Fitting a nanobody to a calcineurin-like phosphoesterase domain

A protein surface that mixes charged side chains, hydrophobic groups and exposed backbone is an awkward thing to bind, because each polar group stripped of water needs a new partner. The site on this target, a calcineurin-like phosphoesterase domain-containing protein, spread such a mixture across helices, strands and loops. All structures here were modelled, and every verdict on binding came from a calculation, not a measurement.

Target sequence: MSLLLHVSDTHFGTEQPEVVEAVVALAQQRRPDVLVLSGDLTQRARRRQFAAALRFCERLAVPRWLVLPGNHDIPLFDVFTRAFAPYRGFVRRFGADFAPELDLDDVLVIGVNTTRRYRHKHGEVSAAQVAAVAARLRAARPEQVRIVVTHQPVDLPPERDPKNLLRGRERAVPAWVEAGADLVLGGHIHWPFVRPLSASFPQLRRSAWAVSAGTAVSSRVRMQVGNSLNLITTHGDGRVVVERFDFRAGAGFGVVDRHDLQTAG

Starting nanobody: QVQLQESGGGLVQAGGSLRLSCAASGSISGGIRMGWYRQAPGKQREFVAISFPVGTRLAGSVKGRFTISRDNAKNTVYLQMNSLEPEDTAVYYCNVHVGQKYYWGQGTQVTVSA

Backbone model:
């Protein structure tokens, strides 16, 4: 059994101190095994913002991390840095591994960098990345829940703007799910959801879900959804529980939604 | 590459103390996190303790008995194990995180006799 804390879109530079303290308190109470930060750590990719993101991760005291850059983690206005060292701020704090993975007894987590220096907002996944992730998934042990993490989402609820979808998802989702993926985690749109991938990919022969985290600590929230994060529990029998936690001022983070998922194994 | 040197294991009577150390050397960039896992015979490797630059976390089973500390100048982490019980008998592995890469020590045997 593993407990994963799935946070996204912290946008340090716009963080709300009360909400930051509430995430720290939740992590102290629940003691997650894994931190997944699915991109957009910073508002503007500034050195002090990456430093603040690192301090936040350290304060959570989670033993294992998987952290990806998002489109805001590449400098927008510093064209020299964007051209020659787009990930410099990220690399200084989180290292240069853009395909990180966590291989635990009961869960495999594979990160995929979907950002590009030539894109300001949109993400993509290359044919080479699709193949590499699929190969890694096929090598996974049968007892592992298999999780792929992107910043831009591979699927969206029907009411959301399809421009926000990960470019290359049409190749990636079938290849990854057939190779053994159970969950694809993302962020980017500041809107939490859990959605079966069969709803958009009806030809899939295995159950799998897209899971999005909302905005964990930033004031950059959607009108209908405040600050939000997920706790994901993996069980030894292939059951996965995704719990959405929303922040309320004065009360901290509380459970507002729950999905009981059965993986294909 | 990161290399780890562990020391401090051995045999001790129940109620006794041991101190483990692990020194990390090599290419170190980004935040470094250092900790300990243990594996008893026939059991899975379990989390014991981790030290971040600004904090620590201990497993519930060792809280109040074990303390983790670090020397940042030497990239060395220490595990002070007090009030040892026979259930603490295991191979203790240093675990070091540099950026998002994880490195394991060879393990140090700790044996606690009744």
């Amino acid at each position: 059994m593993s407990l994963l804390l799935h946070v996204s879109d912290t946008h340090f530079g716009t963080e709300q101190p009360e909400v930051v303290e509430a995430v720290v308190a939740l992590a102290q109470q629940r003691r997650p095994d894994v931190l997944v930060l699915s991109g957009d750590l910073t508002q503007r990719a500034r050195r002090r913002q990456f430093a603040a993101a690192l301090r936040f991760c350290e304060r959570l005291a989670v033993p294992r991390w998987l952290v990806l850059p998002g489109n805001h983690d590449i400098p927008l206005f510093d064209v020299f840095t964007r051209a020659f060292a787009p990930y410099r701020g990220f690399v200084r704090r989180f290292g240069a591994d853009f395909a990180p993975e966590l291989d635990l007894d009961d869960v495999l987590v594979i990160g995929v960098n979907t950002t590009r220096r030539y894109r300001h907002k949109h993400g993509e996944v290359s044919a080479a990345q699709v193949a590499a992730v699929a190969a890694r998934l096929r090598a996974a042990r049968p007892e592992q829940v298999r999780i792929v993490v992107t910043h831009q989402p591979v699927d969206l609820p029907p009411e959301r703007d399809p421009k926000n979808l990960l470019r290359g998802r049409e190749r990636a989702v079938p290849a990854w799910v057939e190779a053994g993926a159970d969950l694809v985690l993302g962020g980017h749109i500041h809107w939490p959801f859990v959605r079966p991938l069969s709803a958009s990919f009806p030809q899939l022969r295995r159950s799998a879900w897209a899971v999005s985290a909302g905005t964990a600590v930033s004031s950059r929230v959607r009108m209908q959804v405040g600050n939000s994060l997920n706790l994901i529990t993996t069980h030894g029998d292939g059951r996965v529980v995704v719990e959405r936690f929303d922040f309320r001022a004065g009360a901290g983070f509380g459970v507002v939604d729950r999905h009981d998922l059965q993986t294909a194994g | 590459q990161v290399q780890l040197q562990e020391s401090g294991g051995g045999l001790v009577q129940a109620g006794g103390s041991l101190r483990l150390s692990c020194a990390a050397s090599g290419s170190i960039s980004g935040g470094i996190r250092m900790g300990w896992y243990r594996q008893a015979p026939g059991k899975q490797r379990e989390f014991v303790a981790i030290s971040f630059p600004v904090g620590t976390r201990l497993a519930g089973s060792v809280k109040g008995r074990f303390t983790i500390s670090r020397d940042n100048a030497k990239n060395t982490v220490y595990l002070q194990m007090n009030s040892l019980e026979p259930e603490d008998t295991a191979v203790y592995y240093c675990n070091v995180h540099v950026g998002q890469k994880y490195y394991w020590g060879q393990g140090t045997q700790v044996t606690v006799s009744a």

Residues are numbered sequentially along each chain, not by an antibody scheme. Every replacement was in the nanobody, and the starting design served as the first lead.

The first trial was Arg33Val/Phe52Tyr/Tyr102Leu. Arg33 in CDR1 lay against target Trp65, and Phe52 in CDR2 against target Glu58, Ala61 and Trp65. Tyr102 in CDR3 touched target Arg64 and Leu102 and hydrogen-bonded to the Trp65 backbone. The result was a large predicted loss, with no reliable binding pose. All three original residues met the target's tryptophan, so disturbing its surroundings may have been costly.

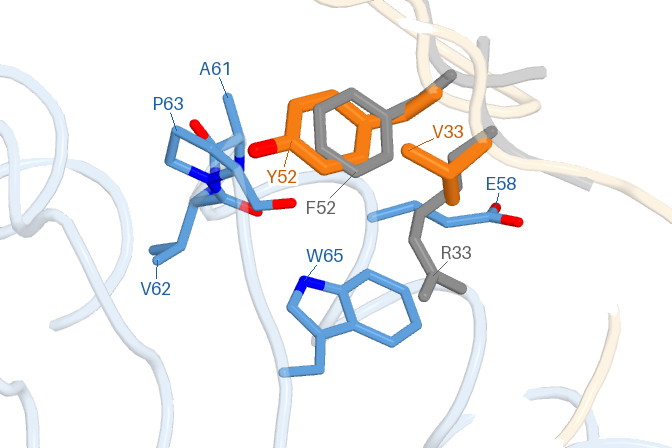
Phe52Tyr and Arg33Val overlaid on the lead's pose near target Glu58, Ala61 and Trp65, with old side chains gray, new ones orange and target residues blue. Here and below, any dashes link polar atoms that lie close in one sampled model; a bond that most other predictions lack is treated as absent in the text.

Arg57Thr changed a CDR2 residue that hydrogen-bonded to the backbone of target Arg31, Pro32 and Ala61 and rested against Arg31, Ala61 and Pro63. The variant was predicted to bind far worse and could not be placed with confidence. Threonine probably lacked the reach and the hydrogen-bond donors to bridge these two target loops. Arginine's bonds apparently outweighed any repulsion from target Arg31.

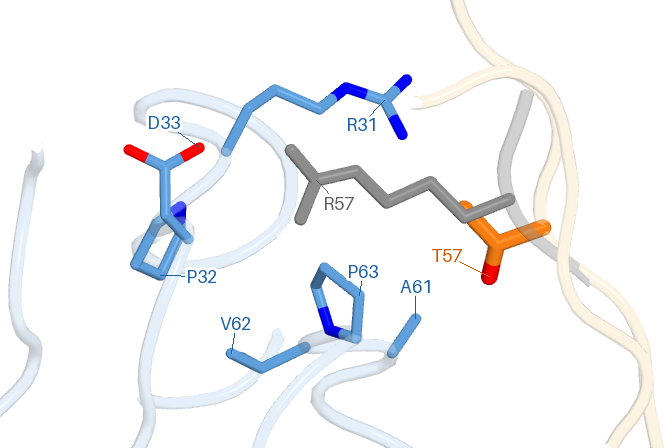
Arg57Thr beside target Arg31, Pro32, Ala61 and Pro63.

In Gly31Tyr/His97Arg, the CDR1 glycine had no lasting contact, while the CDR3 histidine hydrogen-bonded to the backbone of target Pro63. The modelled interface deteriorated sharply, leaving no dependable pose. Arginine may have clashed with the charge of target Arg64, or tyrosine may have distorted CDR1.

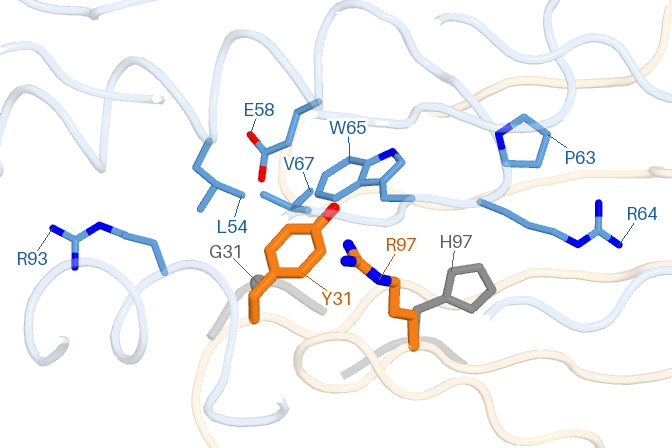
His97Arg and Gly31Tyr near target Pro63, Arg64 and Arg93.

Thr56Asn/Arg57Tyr/Tyr102Asp altered a CDR2 threonine with no regular partner, the loop-bridging arginine, and the tyrosine that bonded to target Trp65. A large predicted loss followed, again without a trustworthy pose. Removing Arg57 could have been enough, although the other replacements may have contributed.

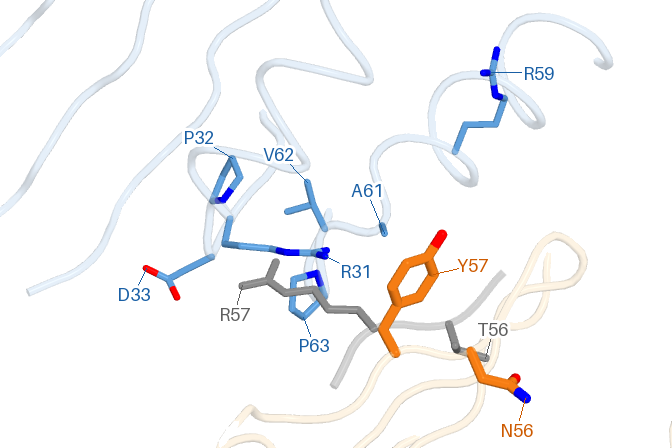
Arg57Tyr and Thr56Asn near target Arg31, Pro32 and Ala61.

Phe52His/Arg57Ser replaced the ring beside target Trp65 and the arginine bonded to the target backbone. Predicted binding was much worse, and the model found no convincing placement. Serine was probably too short to span the loops, and the more polar histidine ring could not be judged separately.

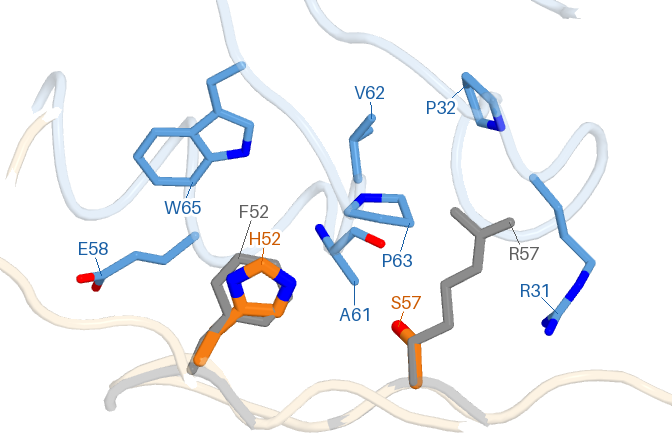
Arg57Ser and Phe52His overlaid on the lead's pose near target Arg31, Glu58, Ala61 and Trp65.

Ser29Val/Pro53Glu paired a CDR1 serine that made no persistent contact with a CDR2 proline that leaned on target Glu58. The modelled interface improved, and this design became the current lead. Val29 found no steady partner, and Glu53 sat near the like charge of target Glu58, so the contacts did not explain the gain.

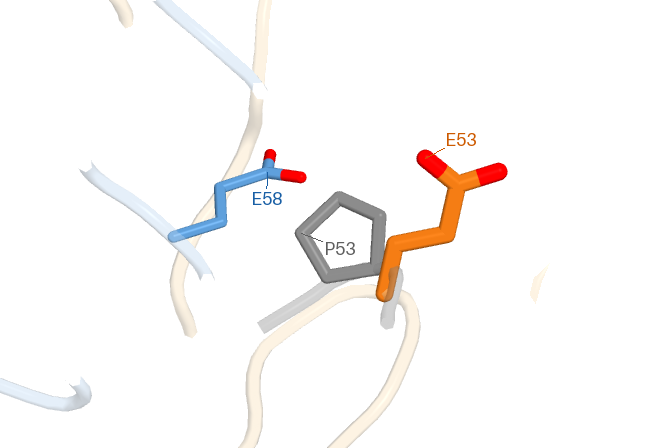
Pro53Glu beside target Glu58.

Gly30Glu added a side chain where CDR1 had only grazed target Arg92 and Arg93. This brought a predicted gain and was carried forward. Glu30 lay against target Arg93 and formed a salt bridge with it. A carboxylate on a flexible side chain plausibly suited this positively charged stretch of helix.

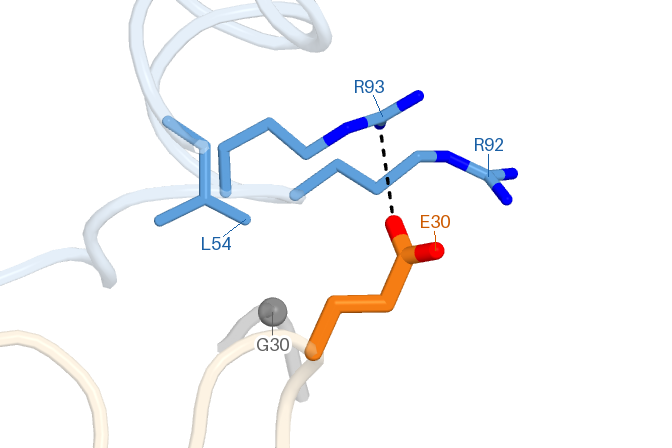
Gly30Glu near target Leu54, Arg92 and Arg93.

Phe52Leu/Asn95Ser/Gly99Phe changed the ring against target Glu58, Ala61 and Trp65, plus two CDR3 residues: Asn95 brushed target Arg64, and Gly99 brushed target Phe94 and Gly95. The design was predicted to bind far worse. Leu52 reached only Ala61, and Ser95 held no contact. Phe99 did settle against target Arg93, Phe94 and Gly95, but Glu30 lost its packing against Arg93, and the nanobody's Tyr37 and His97 lost interactions with target Arg64. The added ring may have unsettled its neighbours while leucine left a gap.

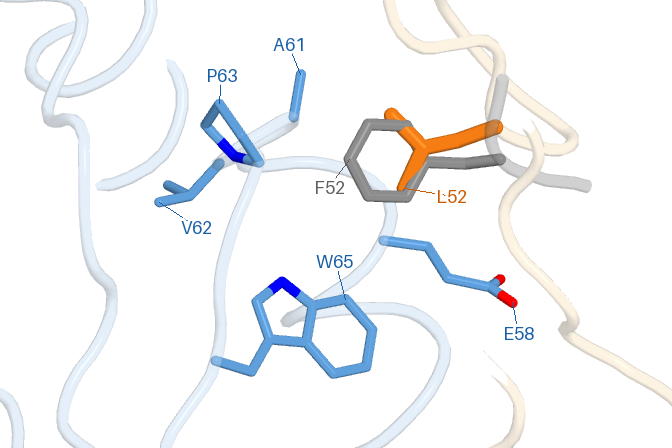
Phe52Leu near target Glu58, Ala61 and Trp65.

Glu30Asp/Arg57Leu/Gln100Ile involved the salt bridge to target Arg93, the loop-bridging arginine, and a CDR3 glutamine that touched target Val67 and Pro100 and bonded to the Val67 backbone. The predicted loss was large, and no pose was credible. Leucine and isoleucine side chains cannot hydrogen-bond, which probably left target backbone groups without partners. Any cost of shortening Glu30 was hidden.

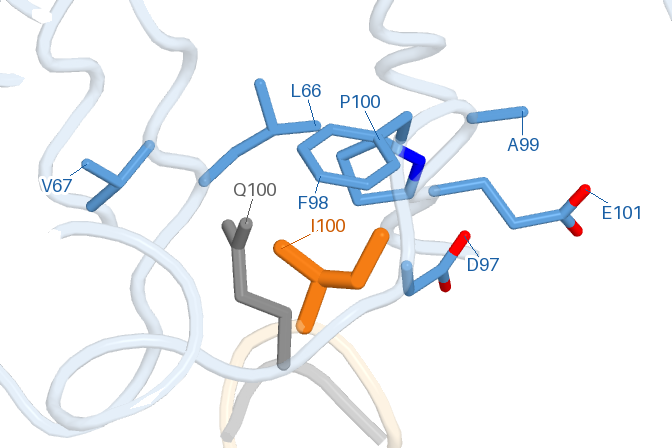
Gln100Ile overlaid on the lead's pose near target Val67, Asp97 and Pro100.

Next came Ile28Phe/His97Gln/Lys101Arg. In the current lead, Ile28 of CDR1 had no stable contact, His97 rested on target Arg64, and Lys101 of CDR3 touched and salt-bridged target Asp97. The variant was predicted to bind better and took over as lead. Gln97 hydrogen-bonded to the backbone of target Pro63, Arg101 kept the salt bridge, and Phe28 made no lasting contact. The nanobody's Gln100 also gained a backbone-to-backbone bond with target Phe94. CDR3 may have been better seated, though no single replacement could take the credit.

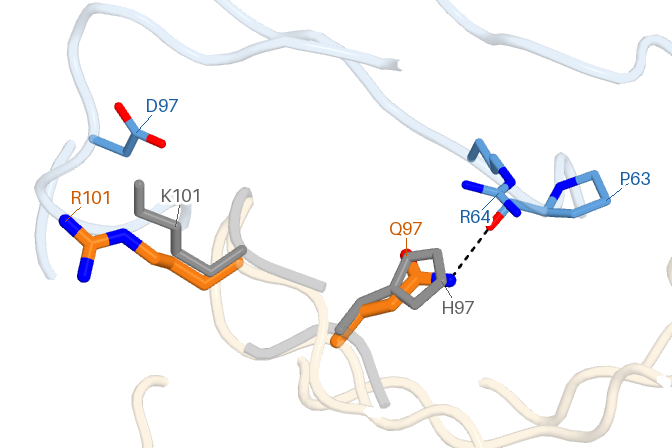
His97Gln and Lys101Arg near target Pro63, Arg64 and Asp97.

Arg57Met/Gln100Ser/Tyr102Asp replaced three residues that bonded to the target backbone: Arg57 at Arg31, Pro32 and Ala61, Gln100 at Val67 and Phe94, and Tyr102 at Trp65. The modelled interface deteriorated badly. Met57 merely touched target Ala61, while Ser100 kept the Val67 bond and Pro100 contact but lost the rest. Asp102 traded tyrosine's contacts for a salt bridge with target Arg64. The nanobody's Tyr37 also let go of Arg64, and its Leu58 lost a backbone bond to target Arg31. One new charge pair apparently could not repay so much.

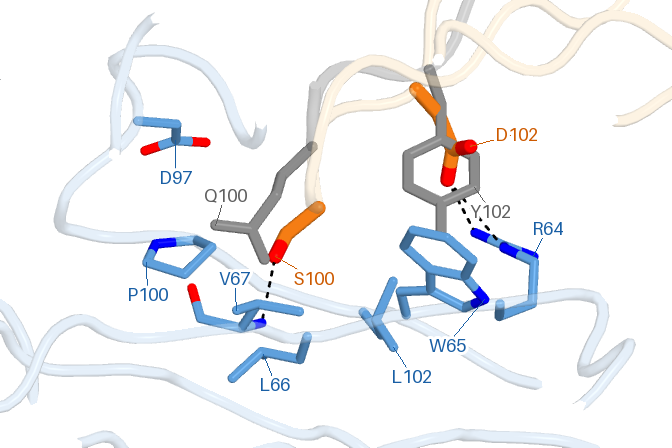
Gln100Ser and Tyr102Asp near target Arg64, Trp65, Val67 and Leu102.

In Ile32Phe/Ala59Gln/Gln100Asn, Ile32 of CDR1 had no consistent partner and Ala59 of CDR2 skimmed target Arg31. Besides its backbone bonds, Gln100 lay against target Leu66, Val67 and Pro100. The outcome was a predicted gain, and all three replacements were kept. Asn100 hydrogen-bonded to the backbone of target Val67 and Asp97 and touched Asp97 and Pro100, giving up Leu66 and Phe94. The nanobody's Val29 now met target Arg93. The shorter amide may have fitted better, but Phe32 and Gln59, though without steady contacts, could have helped indirectly.

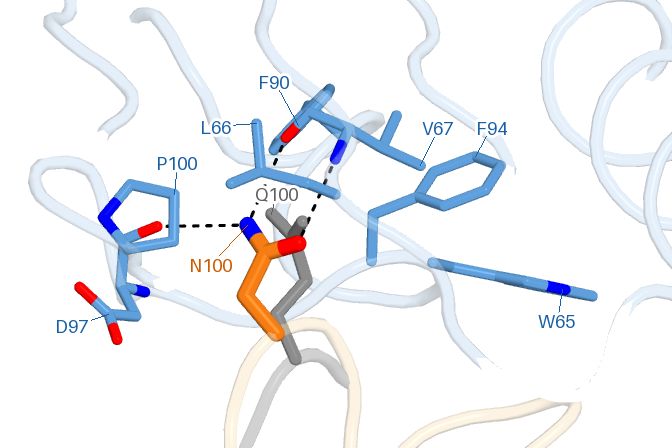
Gln100Asn near target Val67, Phe94, Asp97 and Pro100.

Phe52Tyr, this time alone, added a hydroxyl to the ring that lay against target Glu58, Ala61 and Trp65. Predicted binding fell steeply. Tyr52 kept the first two contacts and bonded to the backbone of target Val62, but lost Trp65. Elsewhere, Glu30 gained a salt bridge with target Arg92, and Asn100 no longer packed against target Asp97. Satisfying the hydroxyl may have drawn the ring away from the tryptophan, which leucine had also failed to reach.

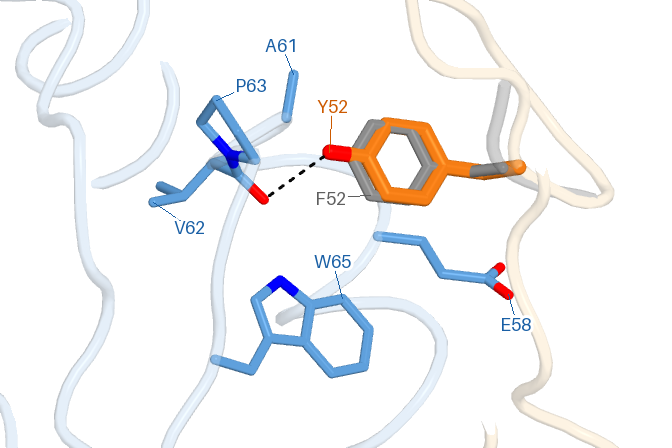
Phe52Tyr near target Glu58, Ala61, Val62 and Trp65.

Thr56Trp/Arg57Trp changed a threonine in faint contact with target Ala61 and the arginine bridging the two loops. This gave a large predicted loss. Trp56 found no regular partner, and Trp57 covered target Arg31 and Ala61 without arginine's hydrogen bonds. A new bond from framework Gln44 to target Asp105 did not compensate. Bulk was seemingly no substitute for well-placed donors.

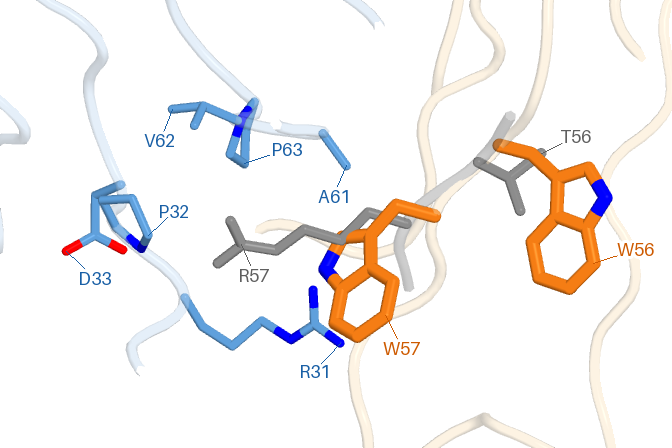
Arg57Trp and Thr56Trp near target Arg31, Pro32 and Ala61.

Phe52Leu/Asn100Asp replaced the ring against target Trp65 and the amide bonded to target Val67 and Asp97. The design was predicted to bind much worse and had no reliable pose. Aspartate lacks asparagine's side-chain donor and would bring negative charge close to target Asp97, while leucine probably covered too little surface. Either could have been responsible.

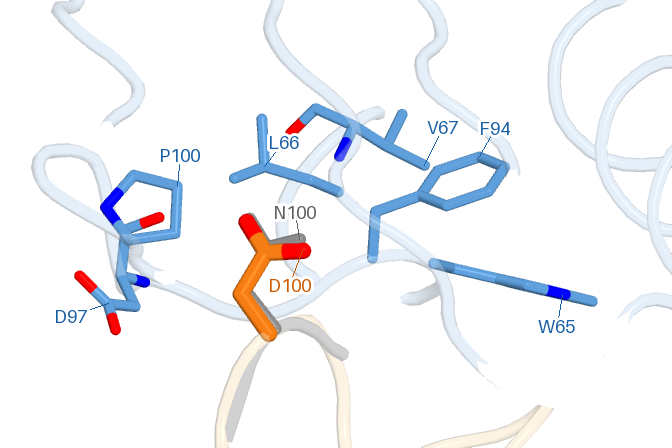
Asn100Asp overlaid on the lead's pose near target Val67, Asp97 and Pro100.

The best design overall carried Ile28Phe/Ser29Val/Gly30Glu/Ile32Phe/Pro53Glu/Ala59Gln/His97Gln/Gln100Asn/Lys101Arg. It was predicted to bind far better than the starting nanobody, with a confidently modelled interface.

Final nanobody: QVQLQESGGGLVQAGGSLRLSCAASGSFVEGFRMGWYRQAPGKQREFVAISFEVGTRLQGSVKGRFTISRDNAKNTVYLQMNSLEPEDTAVYYCNVQVGNRYYWGQGTQVTVSA

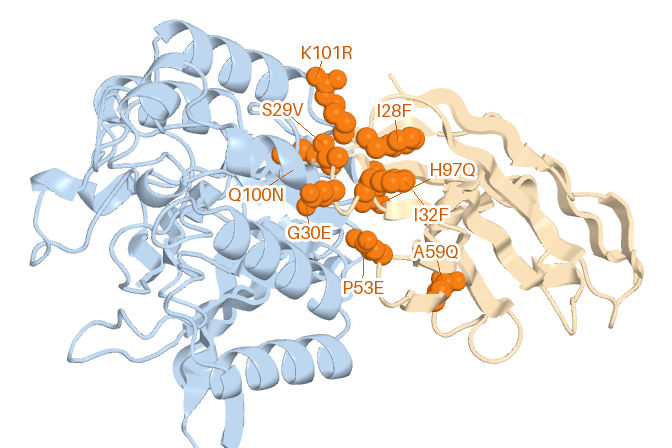
The whole final complex, with the target pale blue, the nanobody pale orange and side chains that differ from the start as orange spheres.

For this target, the predictions most clearly favored three nanobody residues, each tested by a single replacement: Arg57 to bond with the backbone of two target loops, Phe52 to lie against target Trp65, and Glu30 to pair with target Arg93. With less direct support, they favored neutral amides at nanobody positions 97 and 100 facing the target backbone, a positive side chain at 101 for target Asp97, and Tyr102 along the strand holding target Arg64 and Trp65. Framework Phe47 and CDR2 Ile50 supplied hydrophobic cover for target Pro63 but were never varied.

The predictions argued against removing Arg57 or adding even a hydroxyl to Phe52. Designs with an acidic, hydrophobic or very short side chain at position 100, arginine at 97, or leucine or aspartate at 102 also fared poorly, though always alongside other replacements. On this surface, a new contact tended to yield a predicted gain only when the main hydrogen bonds and aromatic packing survived.